# Fitting a nanobody to a BrnT family toxin

The starting design is a nanobody that sits against the C-terminal helix of its target, a bacterial BrnT family toxin, and reaches over to the neighboring loops and strands.

Target sequence: MCFLRRCQSPQWDESFDPAEDLSNQGKHGVSLALAVELDWEAARVWVDERIEYGEARMIALAPKTGILYYVAFVDRSRARRIISLRHANRREVKHYVQRF

Starting nanobody: QVQLQESGGGLVQPGGSLRLSCAASGDISKFVFMGWYRQSPGKQRELVATIFSGGNTYHVYSVKGRFTISRENAKNAWYLQMNSLKPEDTGVYYCHALGSRLRDSWGQGTQVTVSS

In silico complex, binder last:
């Protein structure tokens, strides 16, 4: 269950592993907790075909206050586990804009 | 829904400058991003530059250093300053924006001609 959002919400519950969050902050300077602030309605989402797992890993490019982020996550039922989060690079920005 | 209108196109000598403007009928502070595309004769429309509502900008490599995108939220407008123009910059320039409801809008285009 996601502790990023109030658990009583019937919508998408976001969560993350605290150890993965510390790693993400070290690598990218961003907390996985930021995912709750992303504009998921404006997100561009696809399956991460480069990696095979027992669960489908998803990639999103999603904005927060006009800054585009790259986020990797896994959805289960109504729960969303955030795995990594960083600023989008130049190619990803171009990809996001051109897909609209 | 949102209407976009370009202005500022025209004929210019190589090495010259032009400033394009896009006026929006709505509040651009609510947009996700806004920007410019261009279409040269016989080619597909291509992205030129984008500015996100947070201020981050993107320019394609062929124009980086020569073109600068900017905006004025108070005027519901954004701009493309084009310097050091080359004949290959000739084309129809379109403003483009994505609103908060995943509805994009396009202008009708303004002609830019760089003639040697």
């Amino acid at each position: 269950m996601c502790f990023l959002r109030r658990c009583q919400s019937p919508q998408w519950d976001e969560s993350f592993d605290p150890a993965e969050d510390l790693s993400n902050q070290g690598k990218h300077g961003v907390s996985l907790a930021l995912a709750v602030e992303l504009d998921w309605e404006a997100a561009r989402v696809w399956v991460d075909e480069r990696i095979e797992y027992g669960e489908a890993r998803m990639i999103a490019l999603a904005p927060k206050t006009g800054i585009l982020y790259y986020v990797a996550f896994v959805d289960r039922s109504r729960a969303r586990r955030i795995i990594s989060l960083r600023h989008a690079n130049r190619r990803e920005v171009k990809h996001y804009v051109q897909r609209f | 829904q949102v209407q976009l209108q370009e202005s500022g196109g025209g004929l210019v000598q190589p090495g010259g400058s032009l400033r394009l403007s896009c006026a929006a009928s709505g509040d651009i502070s609510k947009f996700v991003f806004m920007g410019w595309y261009r279409q040269s004769p016989g080619k597909q429309r291509e992205l030129v530059a984008t500015i996100f509502s947070g201020g981050n900008t993107y320019h394609v490599y062929s124009v980086k250093g020569r073109f600068t995108i900017s905006r004025e939220n108070a005027k519901n407008a954004w701009y493309l300053q084009m310097n050091s123009l080359k004949p290959e910059d000739t084309g129809v320039y379109y403003c483009h924006a994505l609103g908060s409801r995943l509805r994009d809008s396009w202008g009708q285009g303004t002609q830019v001609t760089v003639s040697s």

Residues are numbered sequentially along each chain, without an antibody numbering scheme. The nanobody's Phe33 in CDR1, Phe52 and Tyr58 in CDR2, and Leu47 in the framework lie along the target helix, which includes Val93, Tyr96 and Val97. Nearby, its Val32 meets the target's Pro63, while CDR3 reaches the target's Glu41, Ala42 and terminal Phe100.

All structures and binding effects here come from computation rather than experiment. Each variant is made from, and compared with, the best design so far, called the current lead.

## CDR1, CDR2 and the target's Gly66 loop

What does F52N, in CDR2, do? The variant is expected to be a much weaker binder and is dropped. The nanobody's Phe52 lies against the target's Gly66, Leu68, Val93, Tyr96 and Val97, and with asparagine there the complex cannot be placed reliably. A small polar amide probably cannot cover this largely hydrophobic patch as the ring does.

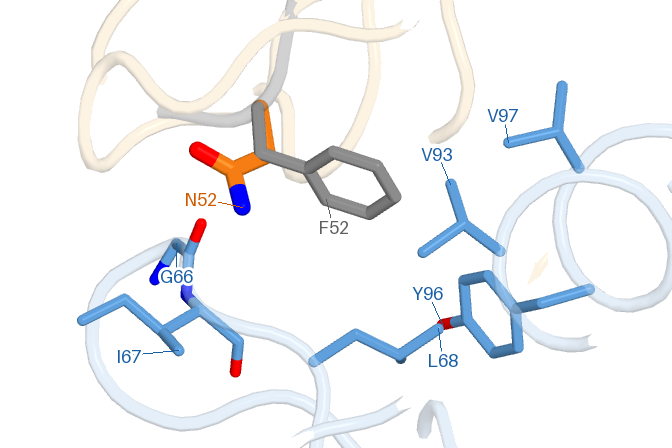
F52N is laid onto the earlier design's pose, with the old side chain in gray, the new one in orange and the target's Gly66, Leu68, Val93, Tyr96 and Val97 in blue. Only one of the repeated predictions is pictured each time, with dashes for its possible hydrogen bonds; the text goes by what most predictions agree on, which may be fewer bonds.

How about N56P, further along CDR2? A stronger binder is expected, and it becomes the current lead. Asn56 only grazes the target's Gly66 and Ile67, whereas proline rests against Ile67. The nanobody's Leu47 also picks up the target's Lys94, though its Ser53 loses a hydrogen bond to the Gly66 backbone. The added nonpolar contact, perhaps with a stiffer loop, seems to outweigh that loss.

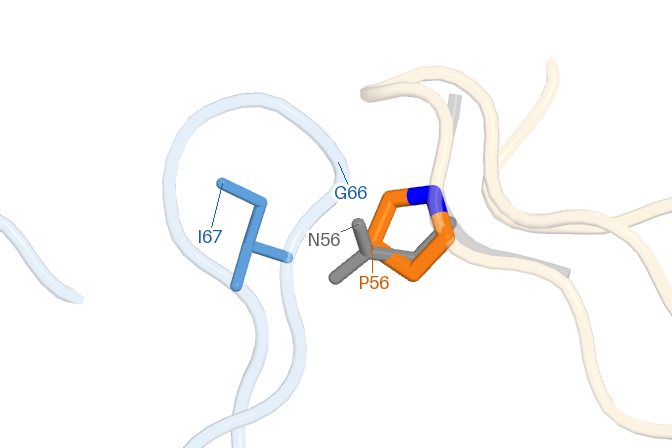
N56P is shown beside the target's Gly66 and Ile67.

What happens with V32Y in CDR1? This is expected to be a far weaker binder, so the current lead stays. Val32 sits against the target's Pro63, but the tyrosine variant has no dependable binding arrangement. The larger ring may be hard to accommodate among its present neighbors, including the nanobody's Phe33.

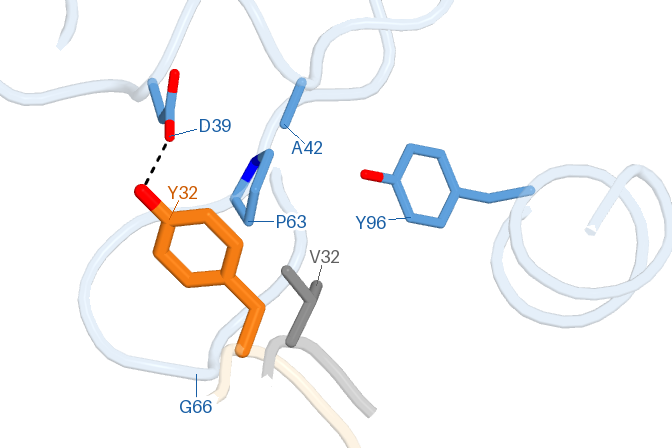
V32Y appears with the target's Asp39, Ala42, Pro63, Gly66 and Tyr96.

And G54V, in CDR2? Predicted binding falls sharply, and glycine is kept. The backbone of Gly54 hydrogen-bonds to the backbone of the target's Gly66, while the valine variant yields no trustworthy model of the complex. So close an approach may need glycine's small size or its unusual backbone freedom.

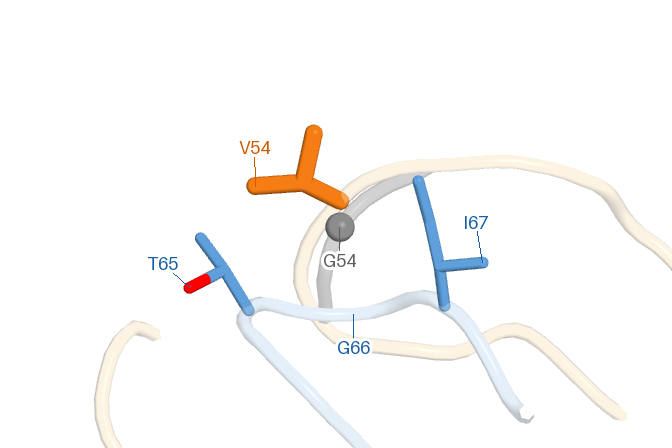
G54V is drawn with the target's Thr65, Gly66 and Ile67.

## CDR3 and the edges of the interface

Does L102N, in CDR3, change anything? The variant is expected to bind about as well as the current lead and is not adopted. Leu102 only brushes the target's Phe100 at this stage, and asparagine instead hydrogen-bonds to the target's Arg99. The nanobody's Tyr37 gains a hydrogen bond to the target's Val97 backbone and its Trp106 meets Phe100, but its Leu47 and Leu98 let go of Lys94 and Phe100, respectively. The gains and losses appear to cancel.

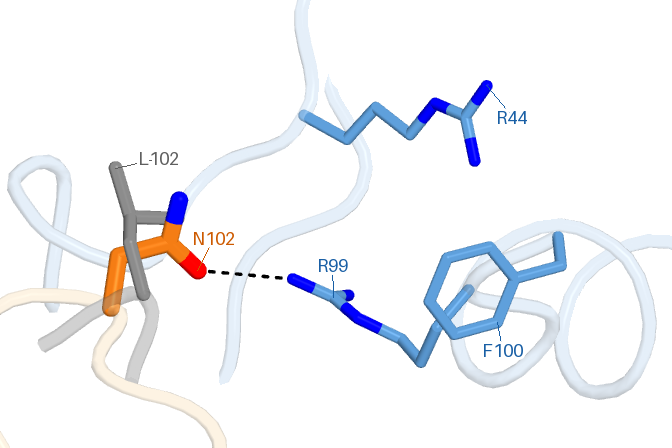
L102N is shown with the target's Arg44, Arg99 and Phe100.

What comes of D104A, in the same loop? It is expected to give a much weaker binder and is set aside. Asp104 lies against the target's Phe100, and with alanine the nanobody's position becomes uncertain. A methyl group may be too short to keep that contact, or the loop may need a polar side chain here.

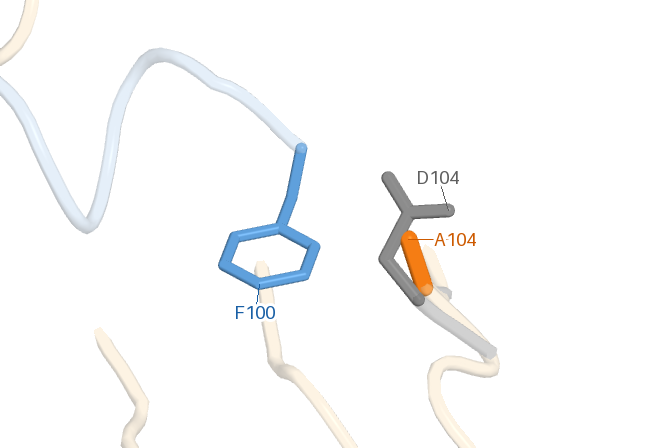
D104A is laid onto the earlier design's pose beside the target's Phe100.

How does P56I fare in CDR2? The expected result is a weaker binder, so proline stays. Pro56 rests on the target's Ile67, but isoleucine makes no lasting contact, and the nanobody's Leu47 loses the target's Lys94. This suggests that proline offers a particular shape or backbone restraint that hydrophobicity alone cannot supply.

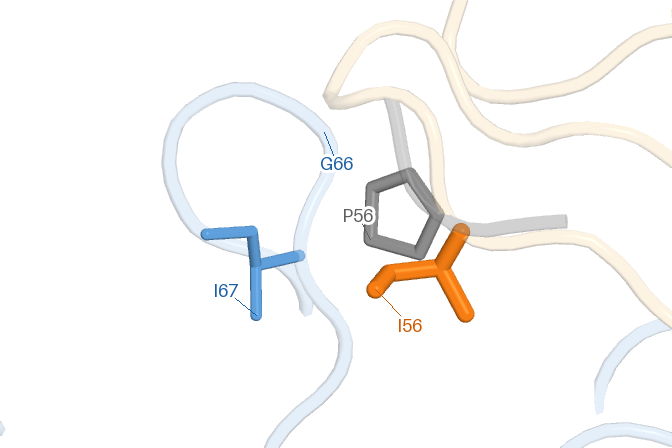
P56I appears with the target's Gly66 and Ile67.

What about R101L, which removes a positive charge from CDR3? Predicted binding is essentially unchanged, and arginine remains. Neither residue holds a consistent contact with the target, which probably explains the indifference.

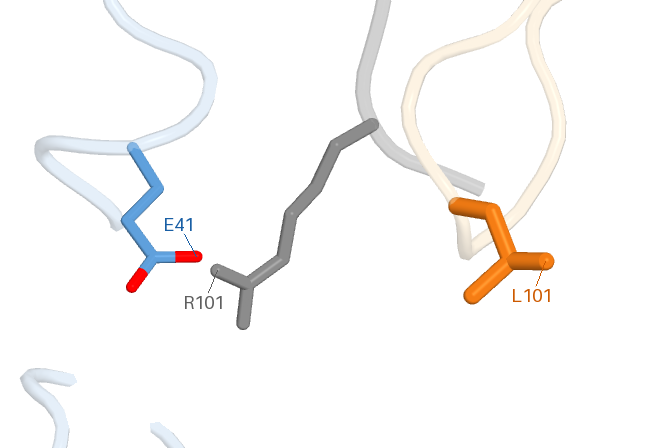
R101L is drawn with the target's Glu41.

## The CDR loops around the target helix

What if V32Y and F33L in CDR1 come together with D104Q in CDR3? This variant is expected to be a stronger binder, and all three mutations pass into the current lead. Where Val32 met only the target's Pro63, Tyr32 also lies against its Thr65 and Asp39, and hydrogen-bonds to the latter. Leu33 keeps the target's Tyr96 but gives up the contacts Phe33 made with Val97 and Phe100. Gln104, like aspartate, rests against Phe100.

Elsewhere, the nanobody's Tyr37 gains a hydrogen bond to the target's Val97 backbone. Its Leu47 trades the target's Lys94 for Gln98, its Phe52 trades Tyr96 for Gly66, and its Pro56 leaves Ile67. Since V32Y alone does so poorly, the smaller Leu33 may make room for the tyrosine, although no single mutation can be credited with the gain.

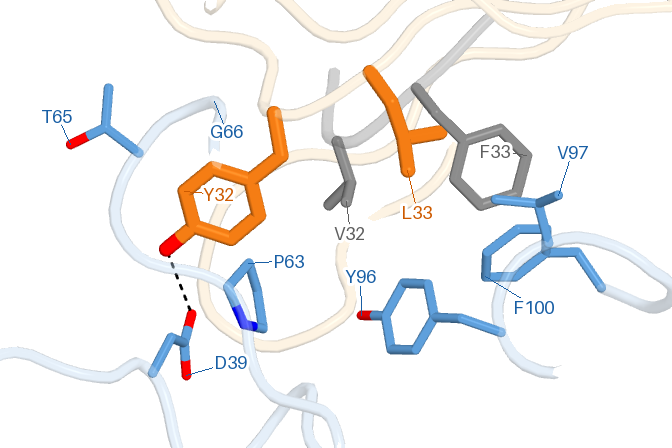
V32Y and F33L are shown with the target's Asp39, Pro63, Thr65, Tyr96, Val97 and Phe100.

Does S53T, in CDR2, make a difference? About the same binding is expected, so serine stays. Ser53 skims the target's Thr65 and Gly66, and threonine skims only Gly66. The extra methyl group apparently finds little to engage.

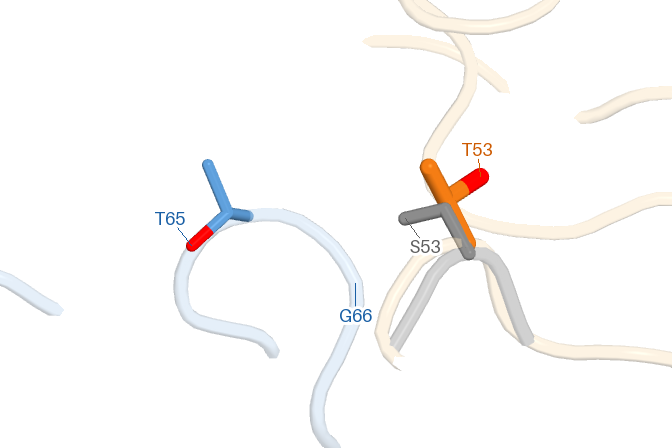
S53T appears beside the target's Thr65 and Gly66.

What follows from Y32S in CDR1 combined with F52Y and Y58R in CDR2? The combination is expected to be a far weaker binder and is discarded. In the current lead, Tyr32 engages the target's Asp39, Pro63 and Thr65, Phe52 covers the patch around the target's Leu68, and Tyr58 lies along the target's Arg90, Val93 and Lys94. The variant cannot be positioned with confidence. Serine may be too short, the new hydroxyl may be unwelcome in a hydrophobic patch, and arginine may be repelled by Arg90 and Lys94, but these effects cannot be separated.

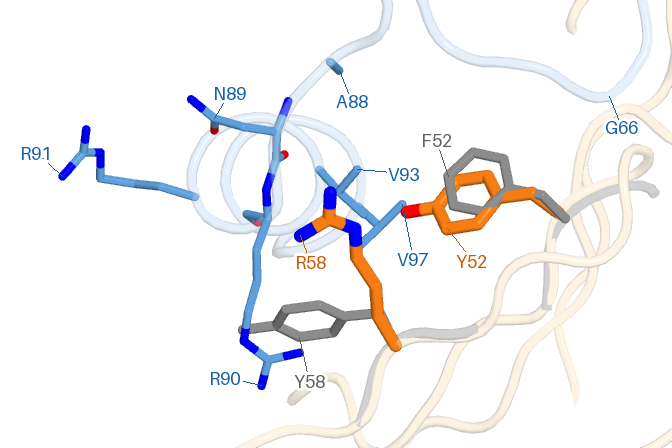
F52Y and Y58R are laid onto the earlier design's pose, with target residues including Gly66, Arg90, Arg91, Val93 and Val97.

How does Y58F do on its own? It is expected to be a comparable binder and is not carried forward. Phenylalanine at this CDR2 position meets the target's Arg90, Val93 and Lys94 just as tyrosine does, so the ring probably matters more than the hydroxyl. A new hydrogen bond from the nanobody's Arg45 to the target's Phe100 backbone brings no clear benefit.

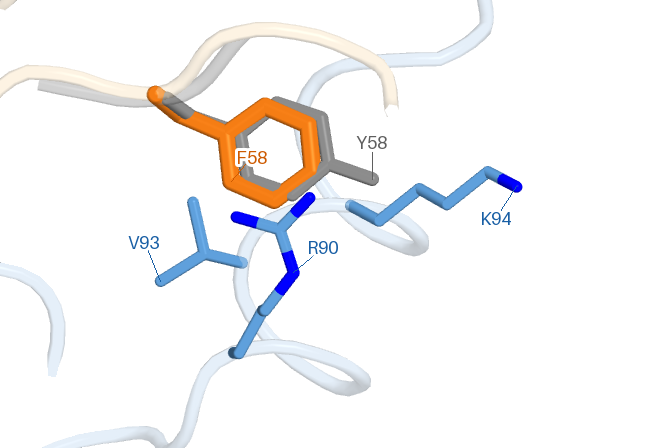
Y58F is drawn with the target's Arg90, Val93 and Lys94.

## From the target's Phe100 to its Gly66 loop

What does L102F bring to CDR3? The variant is expected to be a stronger binder and takes over as the current lead. Leu102 now touches the target's Ala42, and phenylalanine keeps that contact while adding the target's Phe100. The nanobody's Leu33 and Tyr37 close in on Phe100 too. The broader ring plausibly helps enclose this hydrophobic end of the target.

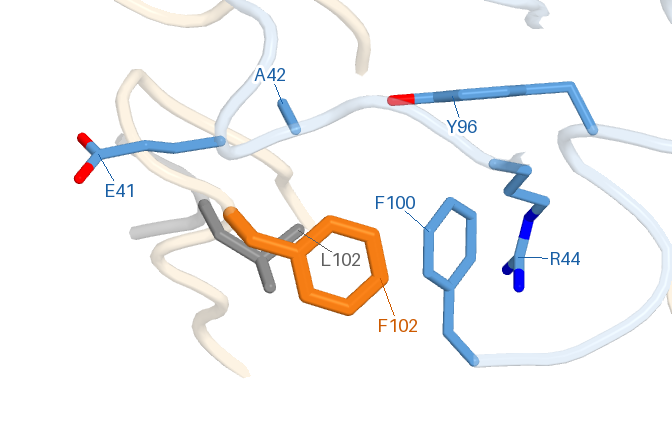
L102F is shown with the target's Glu41, Ala42, Arg44, Tyr96 and Phe100.

How does the CDR2 mutation S53T behave in this new background? Once more, no real change in binding is predicted, and serine is retained. Its glancing contacts with the target's Thr65 and Gly66 again narrow to Gly66 alone, so the position seems peripheral.

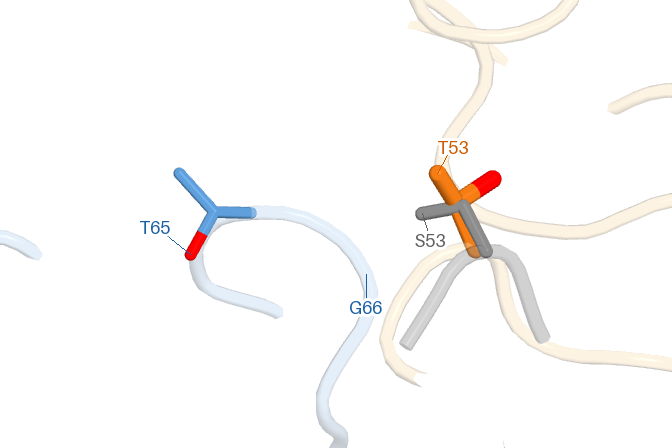
S53T is drawn next to the target's Thr65 and Gly66.

What about L33F, which restores the starting residue in CDR1? A much weaker binder is expected, so leucine stays. Leu33 touches the target's Tyr96 and Phe100, whereas phenylalanine keeps only Tyr96. CDR2 loosens as well: Phe52 loses the target's Gly66, Gly54 loses its backbone hydrogen bond to that residue, and Tyr58 loses the target's Val93. Both variants that pair Tyr32 with Phe33 fare badly, suggesting that adjacent rings here crowd the nanobody out of position.

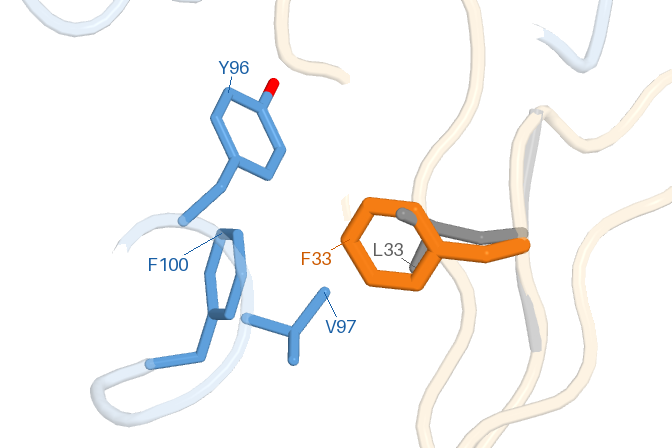
L33F appears with the target's Tyr96, Val97 and Phe100.

And P56N, a return to the starting residue in CDR2? It is expected to bind much like the current lead, which keeps its proline. Neither residue makes a lasting target contact here. Proline's earlier advantage may have depended on touching the target's Ile67, a contact that disappeared when V32Y, F33L and D104Q came in.

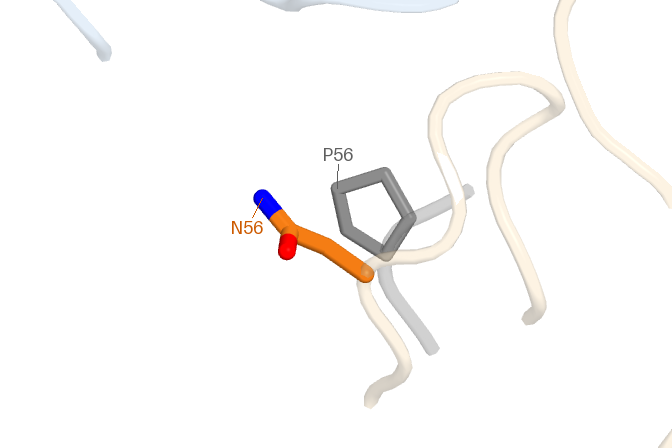
P56N is shown with no target residue close enough to draw.

## The whole interface

The best design carries V32Y, F33L, N56P, L102F and D104Q. It is expected to be a much stronger binder than the starting nanobody, though confidence in its modelled interface is moderate.

Final nanobody: QVQLQESGGGLVQPGGSLRLSCAASGDISKFYLMGWYRQSPGKQRELVATIFSGGPTYHVYSVKGRFTISRENAKNAWYLQMNSLKPEDTGVYYCHALGSRFRQSWGQGTQVTVSS

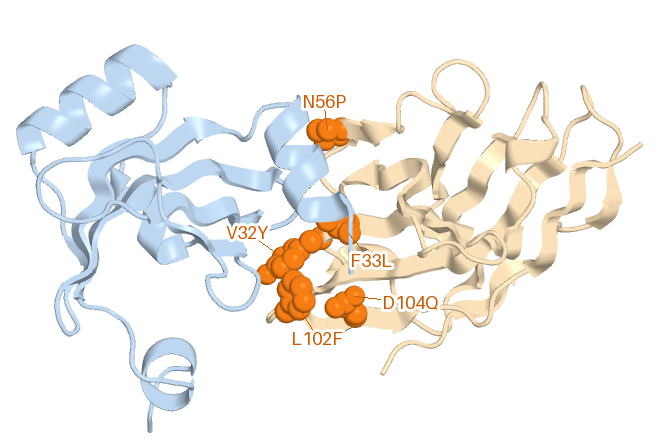
The whole final complex shows the target in pale blue and the nanobody in pale orange, with side chains that differ from the start as orange spheres.

The predictions favor a binder that covers the target's helix and terminal Phe100 with hydrophobic side chains. In CDR2, that means phenylalanine at 52 for the target's Leu68, Val93 and Val97, an aromatic ring at 58, and glycine at 54 for the backbone hydrogen bond. In CDR1, they favor tyrosine at 32 reaching the target's Asp39, paired with leucine at 33. In CDR3, they favor phenylalanine at 102 and a side chain at 104 that reaches the target's Phe100, such as glutamine or aspartate. Framework residues, including Tyr37 and Leu47, support these loops.

Nanobody positions 53 and 101 tolerate the swaps tried, and proline at 56 seems to help only while it touches the target. The predictions argue against a small polar residue at 52, valine at 54, alanine at 104, and tyrosine at 32 beside phenylalanine at 33.